The binder, a nanobody, covers a patch of an Asp23/Gls24 family envelope stress response protein made up of two helices and a stretch of strand and loop near the N-terminus.

Target sequence: MSAKVTNQYGNIEIDNQVIAQVVYRAAMESYGLVGLAYKSKGIVELLKGENATKGVRVEEVEEDAIAIELYVIIQYGTNISTVANNIIDRVKYVVEKMTGVRVTRIDINVQGIRVK

Starting binder sequence: QVQLVESGGGSVQAGGSLRLSCVASGDTSDIVILGWFRQAPGKEREGVAALLLLVGLAYYADSVKGRFTVSLDNAKNTVYLQMNSLKPEDTALYYCAAVAVYRGGGGYYDRSIYWGQGTQVTVSA

Predicted complex (target, then binder):
């Protein structure tokens, strides 16, 4: 899937991997988010570096609309609902502004709470 | 409302280097993507490199990764494309492009893409 921006002189396409990276970078701006998580063989892994986008799932809902799932680890001592809402607001803003694709839903799936 | 002017194109032998410049003027405060496209004769226009300004990311086409570098000088409103280890396959008309996003009524964003007129790069064997 890709996002397109077009006018009378041409278009720009933003592919799915770029969208996932944009989502990751935007989410990490939120206070209280430790990072994204990936569950493999029953083990939850905090993702770093090149693998960070494994914690992002992007689903095409319509030609110009997507839904996003994030798998996250939240810092102990923070308000989970507040952290989640901040992530949702920032991710929706950045993705829609950069790509022109409407974000209809963002699901925050808390995989763990980091203590200390 | 955004004007883009490219420069720095020319002819070079394979293995050489060129640096393209693109000066953005007008209402540049709403630009969210600045990038480079190219079109070779008989081929479709393809993306080369882009800066995603809201998140500080640079992206490159696979064919140029490791050889080309895109950068921005905010003080001069100039985006650069440093092209190293040039190959004859890099021969093309290179376009600067900008995506600007404007706040519309009702919570929607209006989006415009602006193109420069292009600068020719020719790489001889």
């Amino acid at each position: 899937m890709s996002a397109k921006v077009t006018n009378q002189y041409g278009n720009i396409e933003i592919d799915n991997q770029v969208i996932a990276q944009v989502v990751y970078r935007a989410a990490m701006e939120s206070y209280g988010l430790v990072g994204l998580a990936y569950k493999s063989k029953g083990i939850v892994e905090l993702l770093k570096g090149e693998n960070a986008t494994k914690g992002v799932r992007v689903e095409e809902v319509e030609e110009d609309a997507i839904a996003i799932e994030l798998y996250v680890i939240i810092q102990y001592g923070t308000n989970i609902s507040t952290v989640a809402n901040n992530i949702i607001d920032r991710v929706k803003y950045v993705v829609e502004k950069m790509t022109g694709v409407r974000v209809t839903r963002i699901d925050i799936n808390v995989q763990g709470i980091r203590v200390k | 409302q955004v004007q883009l002017v490219e420069s720095g194109g020319g002819s070079v032998q394979a293995g050489g280097s060129l640096r393209l410049s693109c000066v953005a003027s007008g209402d540049t405060s709403d630009i969210v993507i600045l990038g480079w496209f190219r079109q070779a004769p008989g081929k479709e226009r393809e993306g080369v490199a882009a800066l995603l300004l809201l998140v500080g990311l640079a992206y490159y086409a696979d064919s140029v990764k490791g050889r080309f570098t895109v950068s921005l000088d905010n003080a001069k409103n100039t985006v650069y494309l440093q092209m190293n280890s040039l190959k004859p396959e890099d021969t093309a008309l290179y376009y600067c492009a900008a995506v600007a996003v404007y706040r519309g009524g009702g919570g929607y964003y209006d989006r415009s893409i602006y193109w420069g007129q292009g600068t020719q790069v020719t790489v001889s064997a």

Residues are numbered sequentially along each chain, not by an antibody scheme. The binder's CDR2 lies against the target helices bearing Val22 and Met98, while CDR3 and the framework reach the region around target Ile12. Every structure and outcome here is computed, not measured. Each step alters the current lead, initially the starting binder, and all substitutions are in the binder.

## Step 1: Position 57

The substitution p.Leu57Pro replaces a CDR2 leucine resting against target Gln21 and Arg25. The likely result is a loss in affinity. No reliable binding mode emerges, perhaps because proline shortens the side chain and constrains the loop.

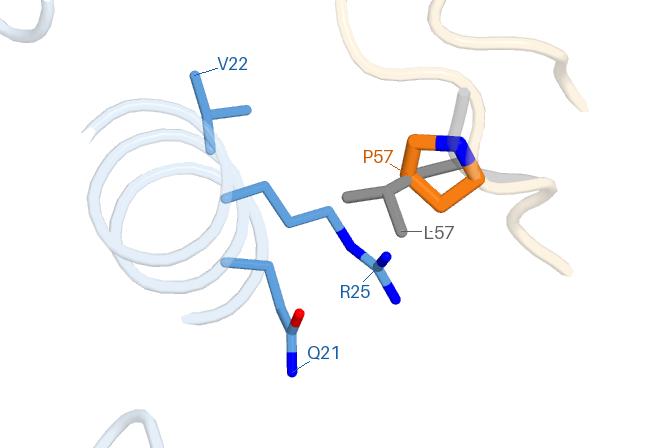
Position 57 with p.Leu57Pro near target Gln21, Val22 and Arg25, with the old side chain gray, the new one orange and target residues blue. These views use one predicted model apiece and draw its polar contacts as dashes; some don't hold up in repeat predictions, and the text doesn't count them.

## Step 2: Positions 33 and 97

In CDR1, p.Ile33Tyr replaces a residue grazing target Ile14 and Met98; in CDR3, p.Ala97Ile replaces one grazing target Ile12. With this pair, affinity is predicted to decrease. The complex is too uncertain to show whether either larger side chain is responsible.

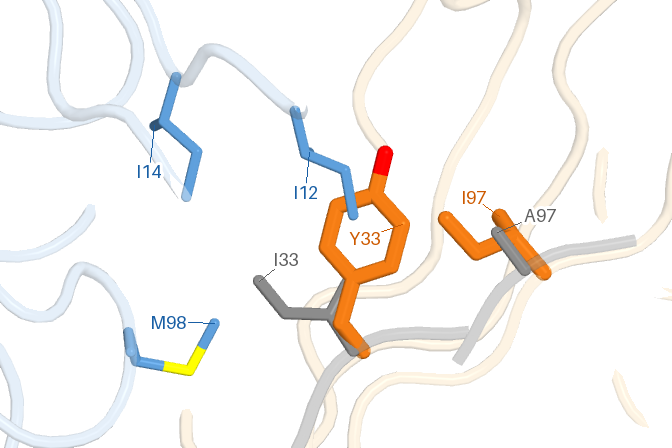
The substitutions p.Ile33Tyr and p.Ala97Ile beside target Ile12, Ile14 and Met98.

## Step 3: Positions 54 and 114

Here p.Leu54Pro changes a CDR2 contact with target Lys97 and Met98, and p.Tyr114Asn a CDR3 residue with no consistent partner. With both in place, the binder is predicted to fall far behind the current lead. Its placement is unresolved, though losing leucine's nonpolar contact is a plausible cause.

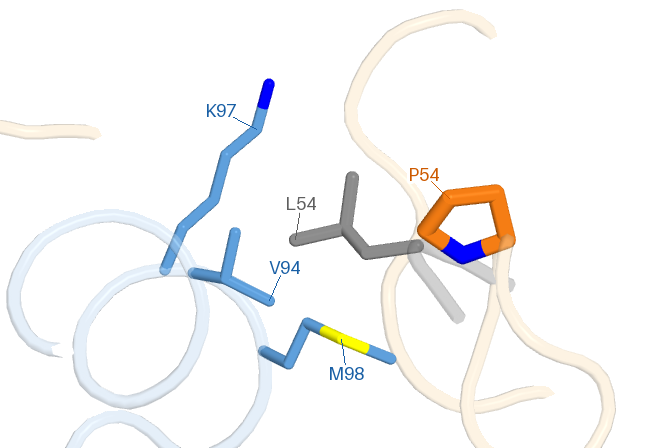
The substitution p.Leu54Pro beside target Val94, Lys97 and Met98.

## Step 4: Positions 97 and 111

Two CDR3 residues change: p.Ala97Phe at the edge of target Ile12, and p.Arg111Asp against target Gly100. Compared with the current lead, the variant is expected to bind much more weakly. No dependable complex is available to separate added bulk from charge reversal.

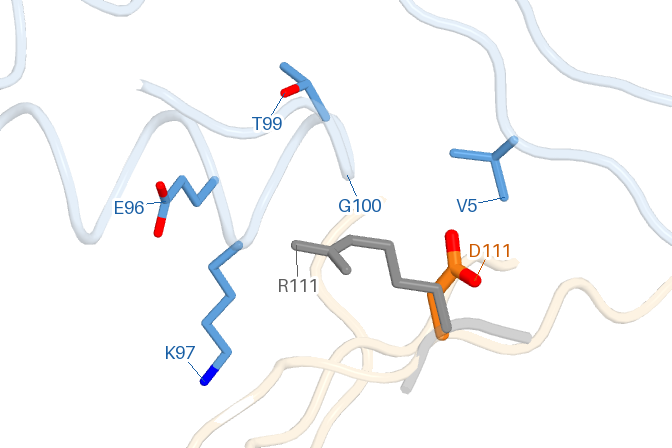
The substitution p.Arg111Asp, overlaid on the earlier pose, near target Glu96, Thr99 and Gly100.

## Step 5: Position 52

The substitution p.Leu52Glu alters a CDR2 residue lying against target Met98. The prediction classes it as affinity-reducing. The binder finds no settled position, probably because burying a carboxylate against nonpolar side chains is costly.

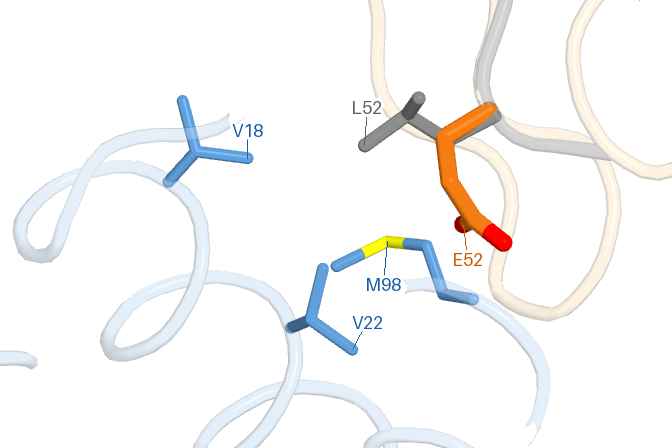
The substitution p.Leu52Glu facing target Val18, Val22 and Met98.

## Step 6: Positions 99 and 113

In CDR3, p.Val99Pro replaces a residue brushing target Val5 and Ile12. It comes with p.Ile113Val, where isoleucine contacts target Asn7 and Ile12 and makes a backbone hydrogen bond to Asn7. Under these substitutions, the modelled interface becomes much weaker. Its geometry is uncertain, but proline may distort the loop.

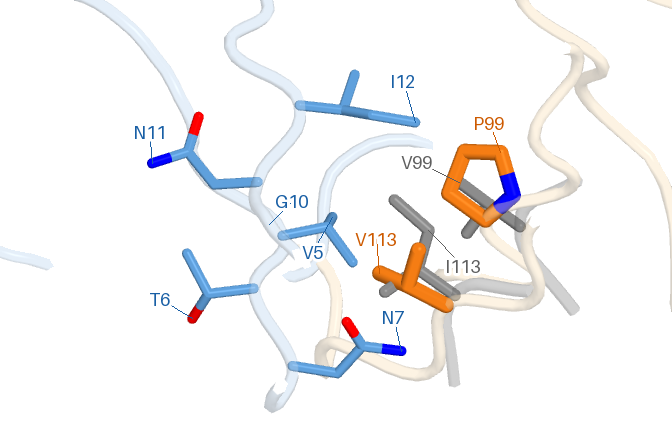
The substitutions p.Val99Pro and p.Ile113Val, overlaid on the earlier pose, near target Val5, Asn7 and Ile12.

## Step 7: Positions 111 and 113

The pair p.Arg111Lys and p.Ile113Arg alters the contacts with target Gly100 and with target Asn7 and Ile12, respectively. A loss in affinity is the probable result. Lysine keeps the charge but offers fewer hydrogen bonds than arginine; without a trustworthy structure, neither change can be singled out.

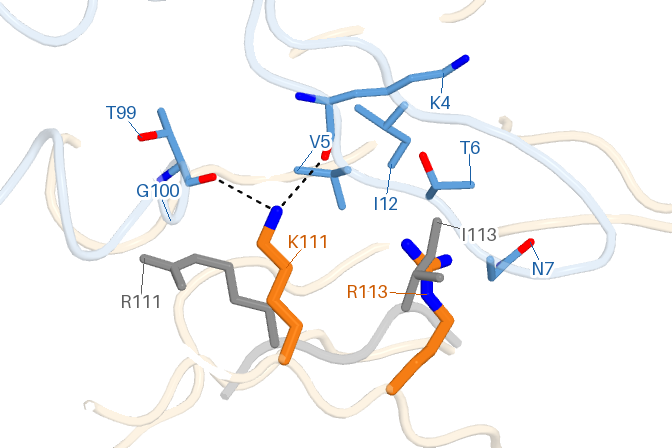
The substitutions p.Arg111Lys and p.Ile113Arg near target Asn7, Ile12 and Gly100.

## Step 8: Positions 52 and 53

In CDR2, p.Leu52Pro replaces a leucine lying on target Met98, and p.Leu53Arg one that only skims it. In this case, predicted affinity drops sharply. No clear binding mode remains, and both proline and a new charge could disturb this nonpolar contact.

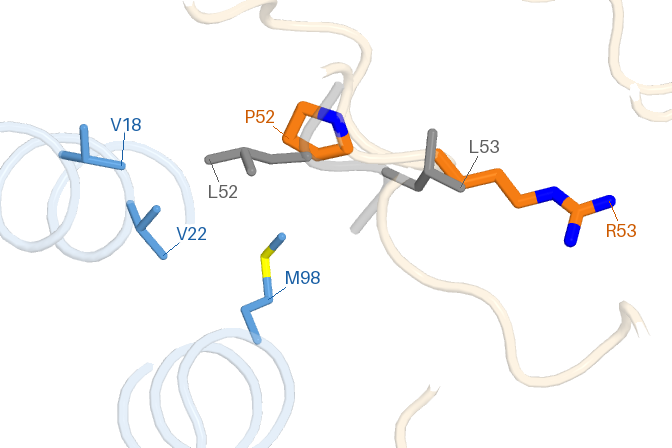
The substitutions p.Leu52Pro and p.Leu53Arg, overlaid on the earlier pose, near target Val18, Val22 and Met98.

## Step 9: Positions 33 and 111

This step combines p.Ile33Asp, at the margin of target Ile14 and Met98, with p.Arg111Asp, against target Gly100. So altered, the binder is predicted to underperform the current lead badly. It cannot be placed reliably. Aspartate at 111 is shared with step 4, which casts suspicion on it without isolating it.

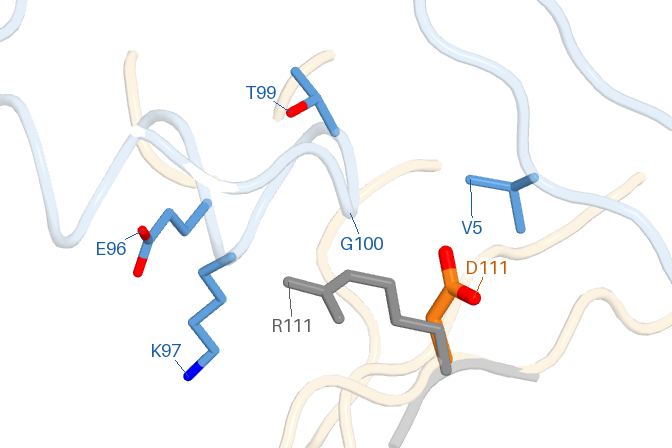
The substitution p.Arg111Asp, overlaid on the earlier pose, near target Val5, Glu96 and Gly100.

## Step 10: Positions 33 and 101

Now p.Ile33Phe, bordering target Ile14 and Met98, joins p.Val101Glu, at a CDR3 contact with target Lys97. Against the current lead, the variant's computed binding is much weaker. The arrangement is unresolved. Glutamate might pair with the lysine, but repulsion from nearby target Glu96 is also possible.

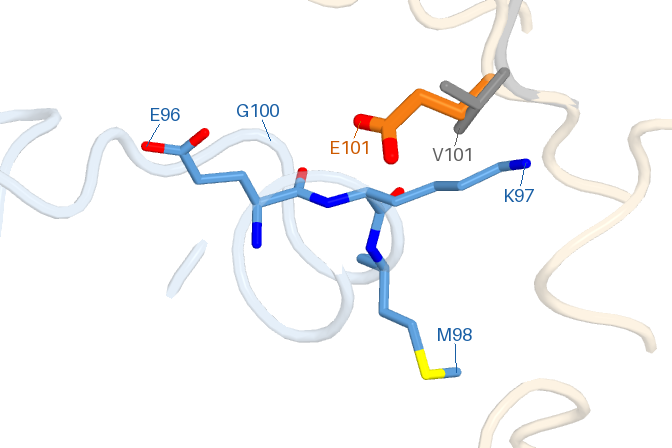
The substitution p.Val101Glu, overlaid on the earlier pose, near target Glu96 and Lys97.

## Step 11: Positions 52 and 57

The substitutions p.Leu52Phe and p.Leu57Phe replace the leucines touching target Met98 and target Gln21 and Arg25, respectively. The pair is predicted to enhance affinity and becomes the current lead.

Phe52 keeps target Met98 and also reaches Val18 and Val22, while Phe57 retains leucine's partners. A larger nonpolar side chain at 52 plausibly fills the space between the helices, although neither substitution is tested alone. The gain comes despite the loss of binder Val55's backbone hydrogen bond to target Arg25.

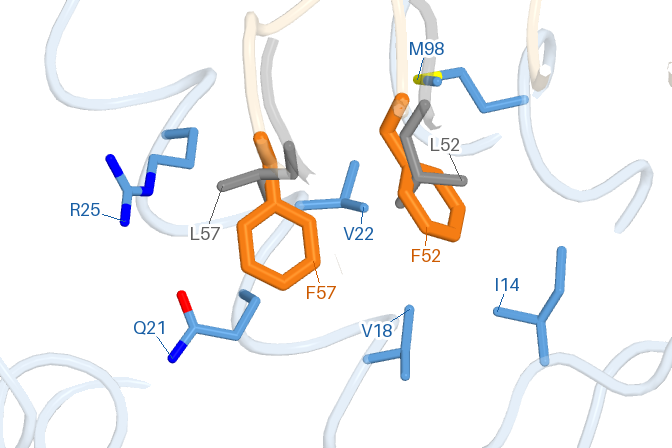
The substitutions p.Leu52Phe and p.Leu57Phe against target Val18, Gln21, Val22, Arg25 and Met98.

## Step 12: Positions 33 and 109

Here p.Ile33Ala trims the residue grazing target Ile14 and Met98, and p.Tyr109Phe removes the hydroxyl from a CDR3 ring now lying on target Glu96 and Lys97. Under these changes, the interface is expected to weaken.

Ala33 makes no stable contact, and Phe109 touches target Tyr93 and Lys97. Binder Ile113 also loses its backbone hydrogen bond to target Asn7. These losses may outweigh new contacts elsewhere, including a backbone hydrogen bond from binder Gly56 to target Arg25.

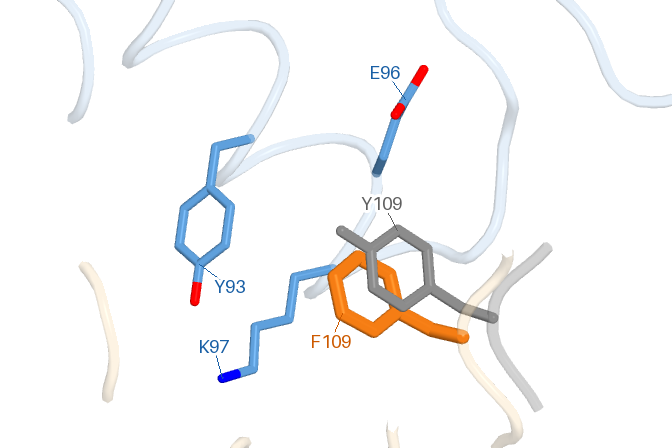
The substitution p.Tyr109Phe beside target Tyr93, Glu96 and Lys97.

## Step 13: Position 97

The substitution p.Ala97Leu enlarges a residue that just reaches target Ile12. It probably makes no real difference to affinity and is not carried forward. Leu97 settles against Ile12, but binder Phe37 loses that contact and binder Trp115 loses target Gly10, suggesting that one contact is traded for others.

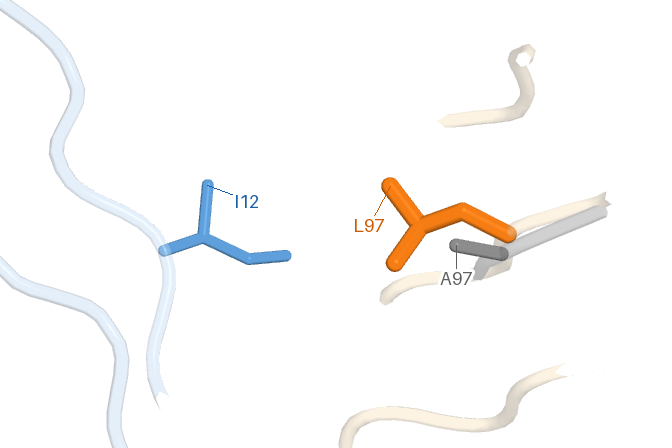
The substitution p.Ala97Leu beside target Ile12.

## Step 14: Position 55

In CDR2, p.Val55Lys replaces a valine now nestled against target Arg25, Ala26 and Val94. With this substitution, affinity is predicted to fall steeply. No convincing complex results. A long, positive side chain probably suits neither the snug nonpolar site nor the neighboring arginine.

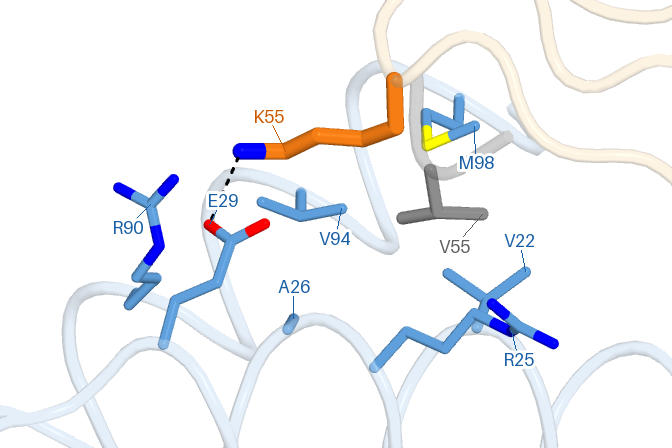
The substitution p.Val55Lys among target Arg25, Ala26, Arg90 and Val94.

## Step 15: Positions 54 and 111

The substitution p.Leu54Glu replaces a residue touching target Lys97 and Met98, with a backbone hydrogen bond to target Arg90. Alongside it, p.Arg111Tyr removes an arginine that contacts target Val5, Thr99 and Gly100 and hydrogen-bonds to the backbone of target Lys4 and Thr99. With both present, the binder is predicted to trail the current lead by a wide margin. Its position is uncertain; lost nonpolar packing and lost hydrogen bonds could each contribute.

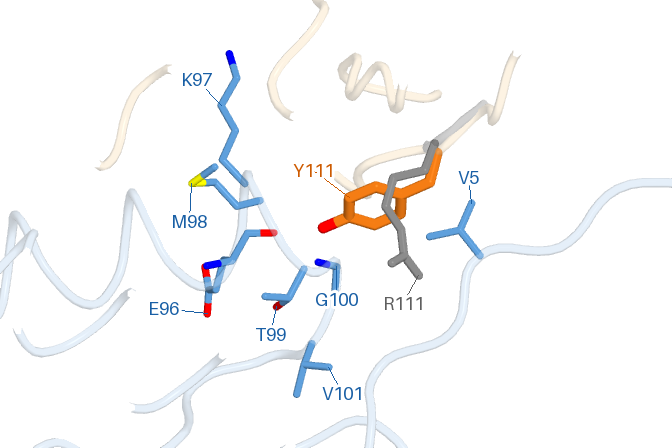
The substitution p.Arg111Tyr, overlaid on the earlier pose, near target Val5, Thr99 and Gly100.

## Step 16: Positions 99 and 113

Here p.Val99Arg replaces a residue grazing target Ile12. Its partner, p.Ile113Asp, replaces one that contacts target Val5, Thr6, Asn11 and Ile12 and makes a backbone hydrogen bond to target Asn7. Relative to the current lead, this variant is predicted to bind much more tightly, and it takes over.

Arg99 hydrogen-bonds to the backbone of target Ile12 and Met98, Asp113 bonds to the backbone of Ile12, and both rest against Ile12. Binder Phe37 also gains target Met1 and Ala3. The likely benefit is that polar side chains satisfy exposed backbone groups and link strand to helix, though the credit belongs to the pair.

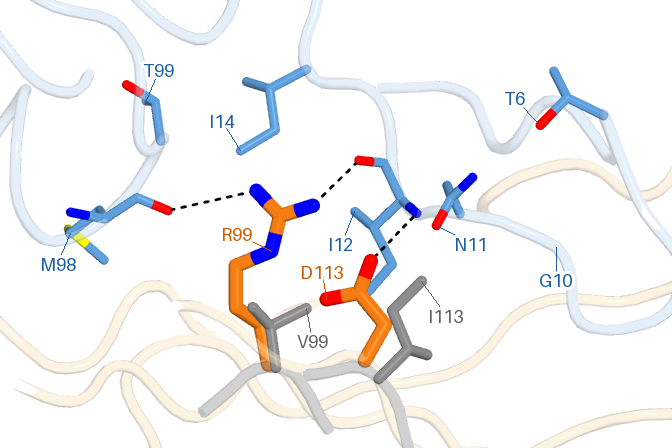
The substitutions p.Val99Arg and p.Ile113Asp near target Asn11, Ile12, Met98 and Thr99.

## Step 17: Positions 54 and 101

The substitution p.Leu54Val shortens the residue that touches target Lys97 and Met98 and bonds through its backbone to target Arg90, while p.Val101Glu changes another contact with Lys97. The pair is predicted to be strongly affinity-reducing. No reliable structure shows why, although each position also changes in earlier pairs that fare poorly.

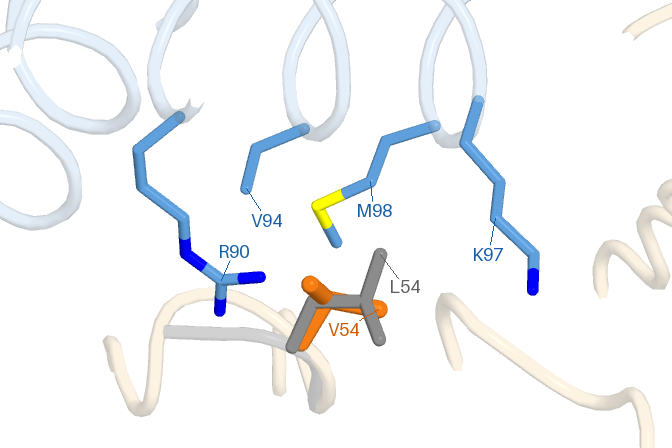
The substitution p.Leu54Val, overlaid on the earlier pose, near target Arg90, Val94, Lys97 and Met98.

## Step 18: Position 101

The substitution p.Val101Ser replaces the valine resting on target Lys97. Under it, the modelled interface becomes stronger, and the variant becomes the current lead.

Ser101 keeps the contact and adds a hydrogen bond to the Lys97 backbone. Binder Tyr108 gains target Arg102, and binder Tyr109 gains target Tyr93. A small hydroxyl group probably suits the backbone near this helix end in a way that valine or the longer, charged glutamate cannot.

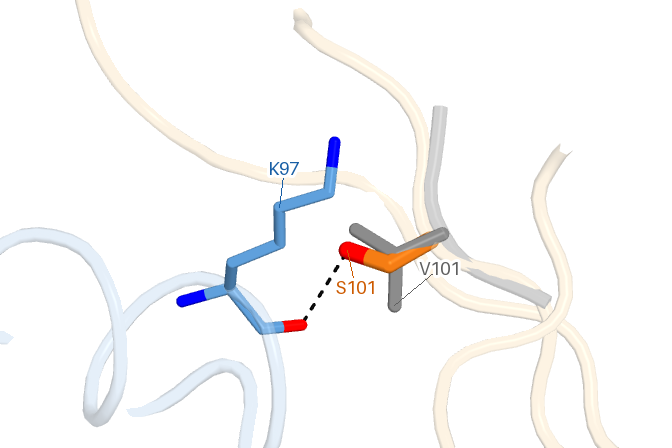
The substitution p.Val101Ser beside target Lys97.

## What the target asks of a binder

The best design carries p.Leu52Phe, p.Leu57Phe, p.Val99Arg, p.Val101Ser and p.Ile113Asp. Its modelled interface is confident, and it is predicted to bind far better than the starting binder.

Final binder sequence: QVQLVESGGGSVQAGGSLRLSCVASGDTSDIVILGWFRQAPGKEREGVAALFLLVGFAYYADSVKGRFTVSLDNAKNTVYLQMNSLKPEDTALYYCAARASYRGGGGYYDRSDYWGQGTQVTVSA

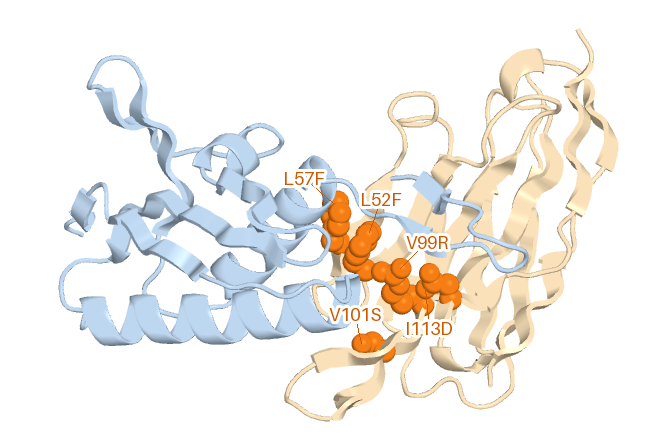
The final complex, with the target pale blue, the binder pale orange and side chains that differ from the start as orange spheres.

Against the helices, the predictions favor a nonpolar CDR2: Phe52 on target Ile14, Val18, Val22 and Met98, Phe57 on target Gln21 and Arg25, and Leu54 and Val55 around target Val94. In CDR3, they favor side chains that hydrogen-bond to the target's backbone: Arg99 with Asp113 at target Ile12, and Ser101 at target Lys97.

They disfavor charge at binder positions 52 and 55 and proline at 57, and give no reason to enlarge Ala97. On the weaker evidence of paired substitutions, they also favor keeping Ile33, Leu54 and Arg111, and avoiding glutamate at 101 and proline at 52 or 99.